Tuning a minibinder against a bacterial HIT family hydrolase

A tryptophan near the start of the target's chain offers its broad ring to a binder's sheet. The target is a bacterial HIT family hydrolase, and the binder is a 67-residue miniprotein with a helix and three strands. All structures and outcomes here are model predictions, not measurements.

Target sequence: MSDEWERIYTPHRMVYLRGGKKPKTTDAGDDCPFCVAPELPLDEGLVFARGQEVFGVLNLYPYNSGHVMICPYRHVADYPDLTPSEVAELGAFSQRSMRILRQVATAQGFNLGMNQGALSGAGIAGHLHQHVIPRWGGDTNFMPIIGQTKVIPQVLEETRNLLSQAWDDGVGIAPEGSA

Starting binder: GFTKQQIEFAILSAAERIDFDALQDGDQRSIELERVHDGKRYRLKITFIYDGKTDEVEFLHVEQREL

Structure prediction before any mutation:
Amino acid sequence: MSDEWERIYTPHRMVYLRGGKKPKTTDAGDDCPFCVAPELPLDEGLVFARGQEVFGVLNLYPYNSGHVMICPYRHVADYPDLTPSEVAELGAFSQRSMRILRQVATAQGFNLGMNQGALSGAGIAGHLHQHVIPRWGGDTNFMPIIGQTKVIPQVLEETRNLLSQAWDDGVGIAPEGSA
Amino acid sequence: GFTKQQIEFAILSAAERIDFDALQDGDQRSIELERVHDGKRYRLKITFIYDGKTDEVEFLHVEQREL
């Protein structure tokens, strides 16, 4: 019986165009895209969460669906230069992003990290960004190597909408008395 | 079972995997993902149809099978 297919969902008009309008942060030119993103409208900057000192934004070139970054608003390159409150909020937003991705996307694991300095391979070395990359079993044959990194802007916008709605609905807030 | 949000996120994940260059007008294809719910492993089969005239895919349904 478990080897039979069961229909569980029929989407209503989920249609995706190949290509489309790219997010405005790709047009930052010489400006720092992490400085620009929180100043843009939500559907253009791909920001899904805003804190006092940090914000959450989708990665434009994700390794996996739901790849996000937690960034300070302040243009700061070096982790030791963060204030204690920036460090605390960056950690809290990373934790909450993980709880949200577990709940709304059934993520089974995560890679967490940041590249500091130009020699570490950071794409934007002048502005710290904490990567949060969700992982699922069975997706290990997803090859990032060959290189049709065709970004579908609608998919990024809808992913942002799902994460933002979960954030605004209180998903991932630690239960009272934890930690 | 899987919530609507979890299924919609899986559809978004499937959409990211579509190789549009491999599609012909009218193709109906499926992408399979593995997901875990309540400690049980499932295969999700996410079916779409390609309209070569508009260069669009439309998702038709999601099916599950316990592994």
């Amino acid at each position: 019986m478990s080897d039979e297919w069961e229909r569980i969902y029929t989407p209503h008009r989920m249609v995706y165009l190949r290509g489309g309008k790219k997010p405005k942060t790709t047009d930052a030119g010489d400006d720092c895209p992490f400085c620009v993103a929180p100043e843009l409208p939500l559907d253009e900057g791909l920001v899904f969460a805003r804190g006092q000192e940090v914000f959450g934004v989708l990665n434009l070139y994700p390794y996996n669906s739901g790849h996000v970054m937690i960034c300070p608003y302040r243009h700061v390159a070096d982790y030791p230069d963060l204030t204690p409150s920036e460090v605390a909020e960056l950690g809290a937003f990373s934790q909450r992003s993980m709880r949200i991705l577990r709940q709304v996307a059934t993520a089974q694991g995560f890679n967490l990290g940041m590249n500091q300095g130009a020699l570490s391979g950071a794409g934007i070395a002048g502005h710290l960004h904490q990567h949060v990359i969700p992982r699922w079993g069975g997706d290990t044959n997803f090859m990032p190597i060959i290189g049709q990194t065709k970004v579908i802007p609608q998919v990024l916008e809808e992913t942002r909408n799902l994460l933002s709605q979960a954030w605004d609905d209180g998903v991932g807030i630690a239960p009272e008395g934890s930690a | 079972g899987f919530t609507k949000q979890q299924i919609e996120f899986a559809i978004l994940s499937a959409a990211e995997r579509i190789d549009f260059d491999a599609l012909q007008d009218g193709d109906q294809r499926s992408i399979e993902l593995e997901r875990v719910h309540d400690g049980k492993r499932y295969r999700l089969k996410i079916t779409f149809i390609y309209d070569g005239k508009t260069d669009e895919v439309e998702f038709l349904h999601v099916e599950q099978r316990e592994l």

That tryptophan is target Trp5. The binder's third strand pairs with target backbone between Glu6 and Arg18, while its helix sets Phe9 into a largely nonpolar pocket. Every change is in the binder, and each mutant is compared with the parent, the best design so far.

Q: What do Thr54Met and His61Phe do?

A: The mutant scores level with the parent, which stays. Loop position 54 only grazes target Leu17 with either side chain. In the third strand, phenylalanine lies against target Arg7 as histidine does, one flat ring replacing another.

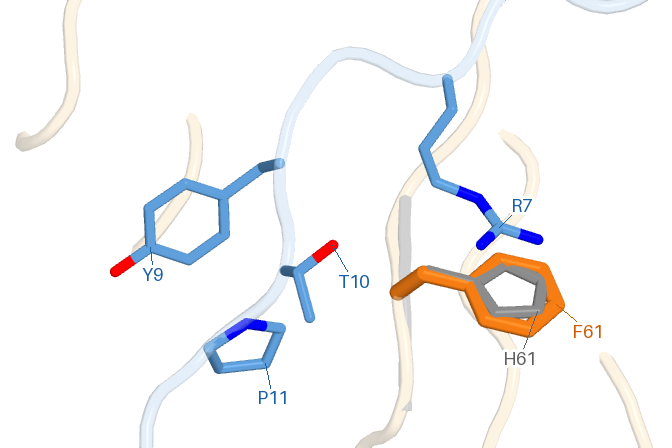
His61Phe near target Arg7, Tyr9 and Pro11, with the old side chain gray, the new one orange and target residues blue. Only one of the repeated predictions is pictured each time, with dashes for its possible hydrogen bonds; a bond that most other predictions lack is treated as absent in the text.

Q: How do Glu8Ser and Glu16Gln fare?

A: Predicted affinity rises, and this becomes the parent. These helix changes give up hydrogen bonds, from position 8 to target Tyr9 and from position 16 to target Ser65, leaving only light contacts. That does not explain the gain, though shedding negative charge near target Glu158 may help.

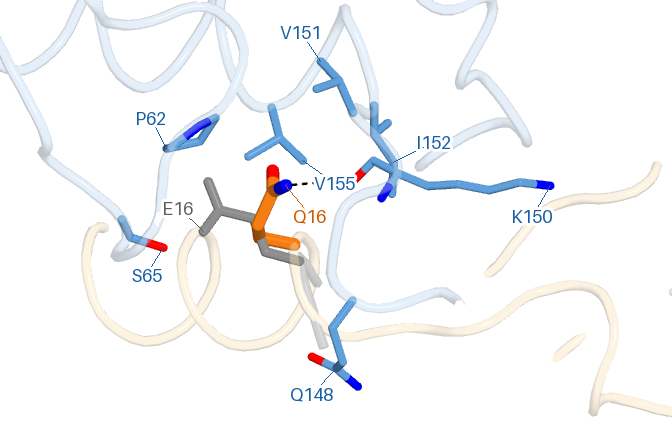
Glu16Gln with target Ser65, Ile152 and Val155.

Q: What follows from Lys45Arg with Val57Leu?

A: The mutant scores far below the parent and is dropped. Arginine in the second strand still rests on target Trp5. In the third strand, position 57 loses its backbone hydrogen bond and packing with target Tyr16. Disturbed strand pairing may matter, but neither change is isolated.

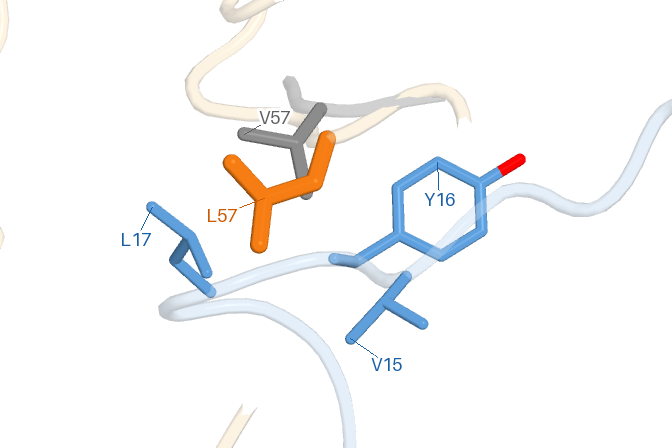
Val57Leu with target Val15, Tyr16 and Leu17.

Q: What about Glu34Lys and Glu56Lys?

A: The predicted effect is neutral, so the parent stands. Position 34, in the first strand, goes from touching target Gly137 to skimming that loop. Position 56, in the third, keeps target Val15 and Leu17, probably because both side chains have a nonpolar stem.

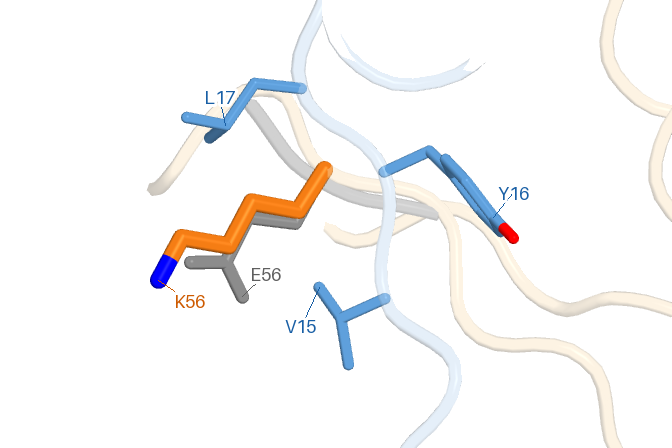
Glu56Lys beside target Val15 and Leu17.

Q: What happens with Phe9Gln and Glu66Trp?

A: Predicted affinity falls steeply, and neither is kept. The model cannot place this binder reliably, so its contacts are unknown. In the parent, Phe9 nestles among target Leu101, Ala105, Trp136 and Leu162, whereas Glu66 merely brushes the start of the target chain. Putting a polar amide in that greasy pocket is the likelier cause.

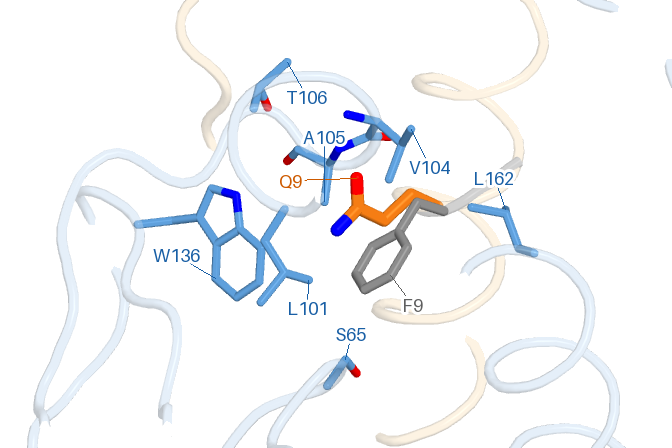
Phe9Gln, laid onto the parent's pose, among target Leu101, Ala105, Trp136 and Leu162.

Q: How does Glu63Tyr with Arg65Ala compare?

A: The predicted effect is strongly negative, and the parent remains. Both sit in the third strand. Tyrosine keeps the glutamate's neighbours, target Trp5, Glu6 and Arg7, while alanine keeps Trp5 but loses target Asp3. Each change removes a charge opposite to a nearby target charge, which may explain the loss.

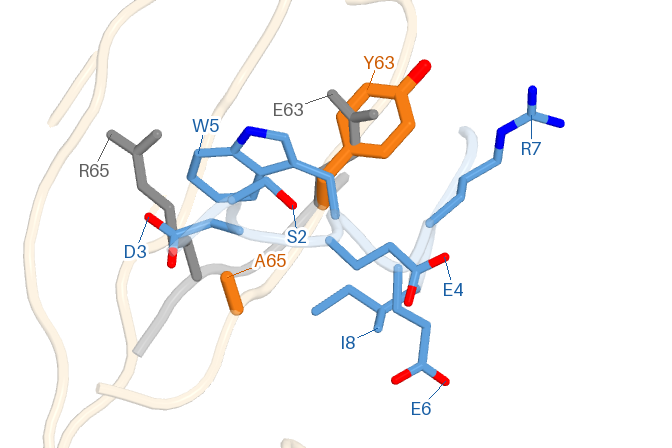
Glu63Tyr and Arg65Ala with target Asp3, Trp5 and Arg7.

Q: What do Leu12Ser and His61Asp do?

A: This mutant scores far below the parent and is set aside. Helix residue Leu12 lies against target Tyr16, Val155, Glu158 and Thr159, a patch that small, polar serine hardly reaches. Binder Asp61 gains a salt bridge to target Arg7, so the lost nonpolar packing is the more plausible cost.

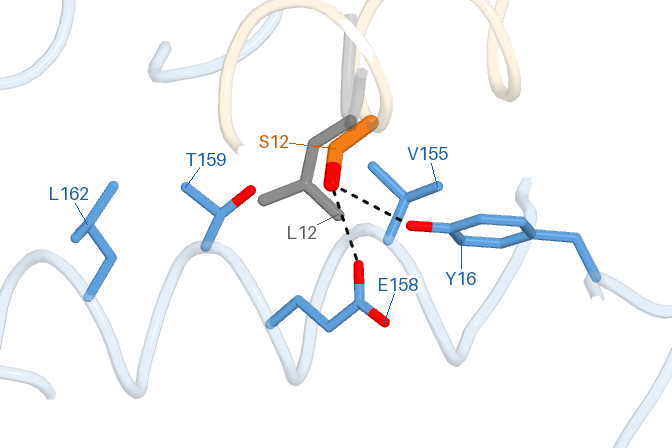
Leu12Ser with target Tyr16, Val155, Glu158 and Thr159.

Q: And Arg65Asn with Glu66Lys?

A: Predicted affinity falls, leaving the parent in place. At the end of the third strand, asparagine touches target Trp5 but, like alanine, misses Asp3. Binder Lys66 has no lasting contact where glutamate had a faint one. Reach and positive charge may both count at position 65.

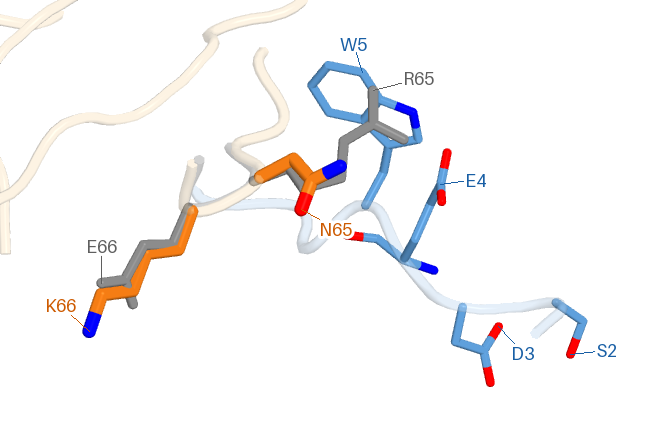
Arg65Asn and Glu66Lys near target Asp3 and Trp5.

Q: What comes of Gln16Glu and Gln64Leu?

A: The predicted effect is negative, and both are discarded. Glutamate in the helix regains its hydrogen bond to target Ser65, evidently no guarantee of a better design. Leucine in the third strand keeps the backbone bond to target Glu6 and contact with Ile8, but loses the side-chain bond to Glu6. Either change could be responsible.

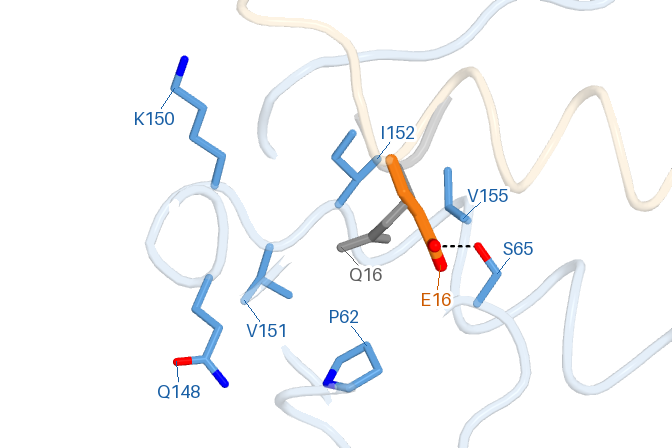
Gln16Glu with target Ser65, Ile152 and Val155.

Q: How do Val36Thr and Lys45Trp fare?

A: Predicted affinity falls sharply, so the parent is retained. In the first strand, threonine trades valine's packing against target Gln108 for a hydrogen bond. Tryptophan meets target Trp5, as lysine does. The contacts leave the drop unexplained, although both mutants that replace binder Lys45 do badly.

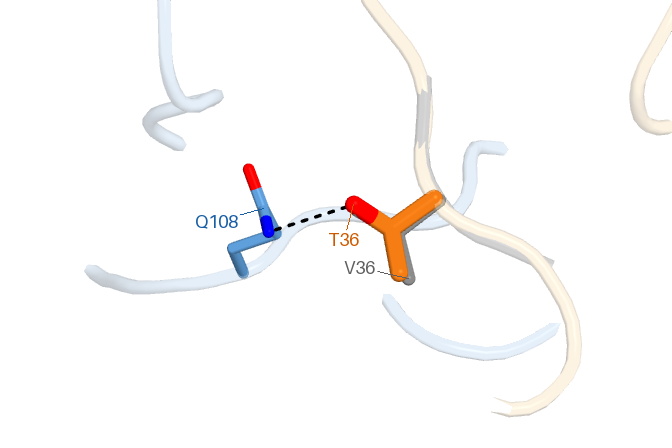
Val36Thr beside target Gln108.

Q: What do Phe20Gln and Val57Leu do together?

A: The mutant scores above the parent and replaces it. Loop residue Phe20 lies against target Leu17 and Arg18; glutamine keeps Leu17, reaches Ile152 and hydrogen bonds to the Lys150 backbone, which a phenyl ring cannot do. Binder Leu57 now pairs with the backbone of target Val15 instead of Tyr16. Leucine is thus acceptable here, and its earlier result may reflect Lys45Arg or that combination.

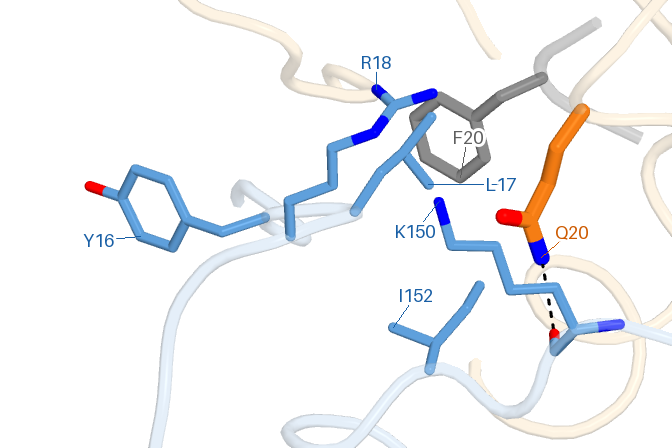
Phe20Gln with target Leu17, Arg18, Lys150 and Ile152.

Q: What about Gln64Leu with Arg65Lys?

A: Predicted affinity falls, and the parent holds. Leucine again gives up the side-chain bond to target Glu6, while lysine keeps both target Asp3 and Trp5. Arginine's flat tip may suit the tryptophan ring better than an amine does, but the contacts do not settle this.

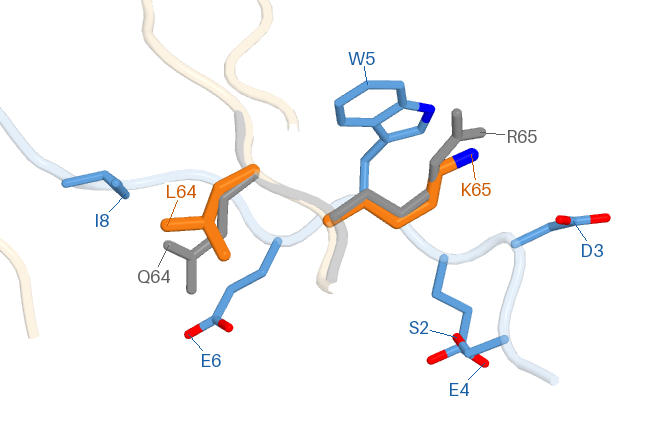
Gln64Leu and Arg65Lys with target Asp3, Trp5, Glu6 and Ile8.

Q: What follows from Glu58Thr and Glu63Ile?

A: The predicted effect is large and negative, so neither carries forward. Both lie in the third strand. Threonine loses the hydrogen bond to target His12 and contact with Met14. Isoleucine still touches target Trp5 and Arg7 but, like tyrosine, offers the arginine no countercharge, a possible common cause.

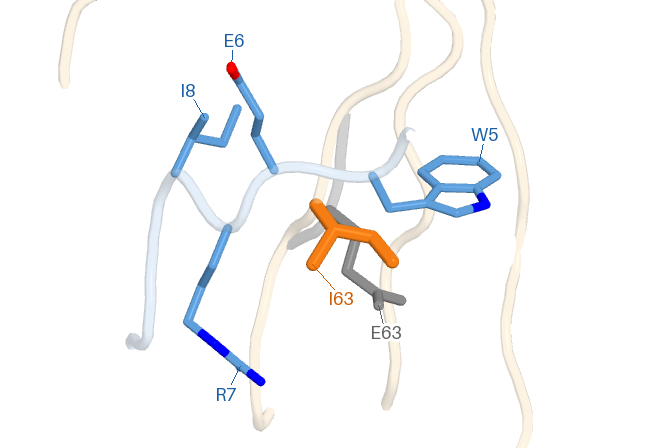
Glu63Ile with target Trp5, Glu6 and Arg7.

Q: How do Ser8Lys and Gln64Leu compare?

A: Predicted affinity rises, making this the parent. Serine in the helix has only glancing contacts, whereas the longer lysine forms a salt bridge with target Glu158 and leans on Leu162. Binder Leu64 again keeps target Ile8 and loses the side-chain bond to Glu6. Since Gln64Leu also appears in lower-scoring mutants, lysine is the likelier source of the gain.

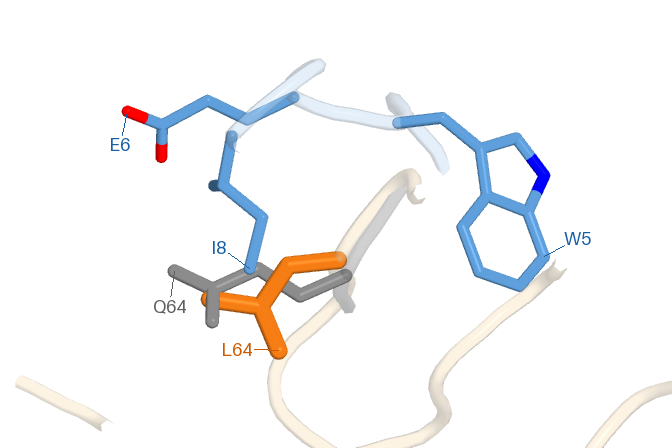
Gln64Leu with target Trp5, Glu6 and Ile8.

Q: What happens with Gln16Glu and Arg17Glu?

A: The mutant scores far below the parent and is not kept. By now, helix residue Gln16 hydrogen bonds to target Thr149 and the backbone of Lys150 and Ile152. Glutamate, which cannot donate such bonds, turns to target Ser65 instead. Position 17 loses target Phe142, and its new negative charge may be unwelcome near target Asp139.

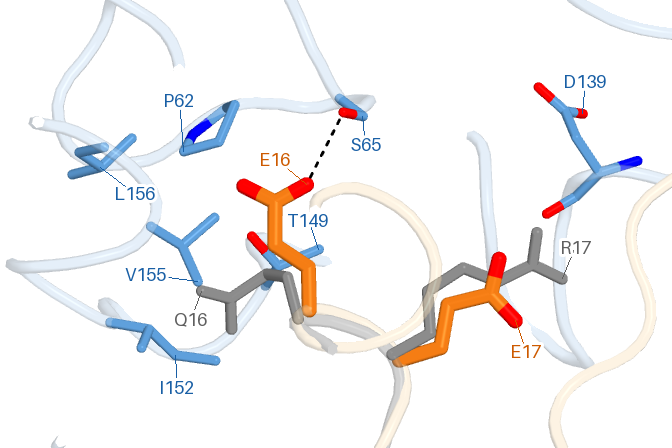
Gln16Glu and Arg17Glu with target Ser65, Asp139, Thr149 and Ile152.

Q: What do Phe59Ile and Leu60Ile do?

A: The predicted effect is negative, and the parent stays. In the third strand, Phe59 covers target Tyr9, Pro11 and Met14. Isoleucine loses Tyr9 and Pro11, and its backbone bond shifts from Met14 to Arg13. Position 60 loses only faint contacts. The binder's helix also loses target Tyr16, suggesting that the ring helps seat the surrounding interface.

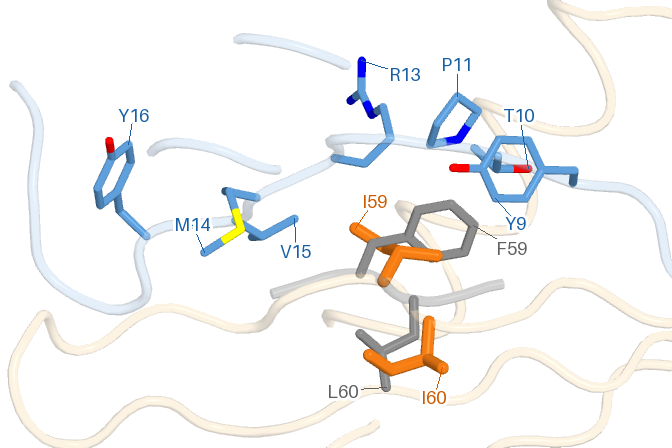
Phe59Ile and Leu60Ile with target Tyr9, Pro11, Arg13 and Met14.

Q: How do Gln20Trp and Asp55Thr fare?

A: Predicted affinity falls a long way, and the parent is kept. Tryptophan in the loop touches target Tyr16, Arg18 and Ile152 but forfeits the bond to the Lys150 backbone. Threonine in the third strand loses both the salt bridge and the backbone bond to target Arg18. Extra bulk apparently cannot make up for these polar links.

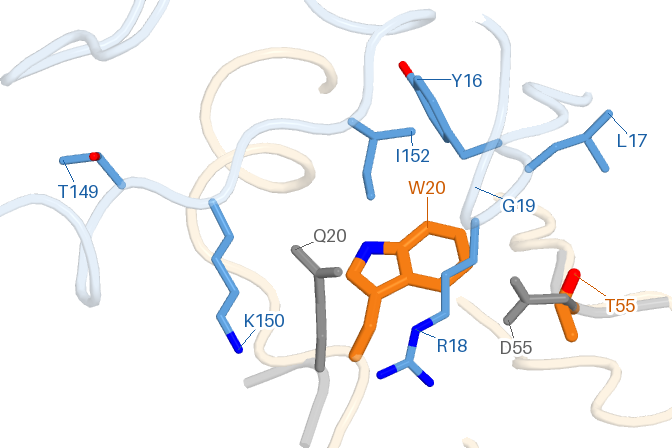
Gln20Trp and Asp55Thr with target Tyr16, Arg18, Lys150 and Ile152.

The best design overall is the Ser8Lys and Gln64Leu mutant, which also inherits Glu16Gln, Phe20Gln and Val57Leu. It scores far above the start, and its predicted interface is confident.

Final binder: GFTKQQIKFAILSAAQRIDQDALQDGDQRSIELERVHDGKRYRLKITFIYDGKTDELEFLHVELREL

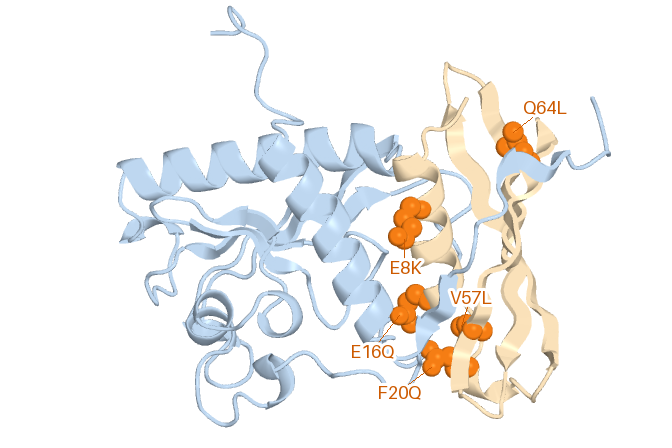
The whole final complex, with the target pale blue, the binder pale orange and side chains that differ from the start as orange spheres.

What does this target want? Changes come in pairs, so each preference is an inference. The predictions favor large nonpolar side chains at three binder positions: Phe9 in the pocket by target Trp136, Leu12 against target Tyr16 and Val155, and Phe59 over target Tyr9, Pro11 and Met14. They favor neutral amides at binder positions 16 and 20, able to bond to the target loop around Lys150.

They also favor a third strand that stays paired with the target's backbone, and matched charges: binder Lys8 with target Glu158, Asp55 with Arg18, Glu58 with Arg13, Glu63 with Arg7, and Arg65 by Asp3 and Trp5. Binder Lys45 seems best left alone, while positions 34, 54, 56 and 61 tolerate some variation. The predictions argue against polar replacements at 9 or 12, acids at 16 and 17, and trading a well-placed polar or charged group for nonpolar bulk.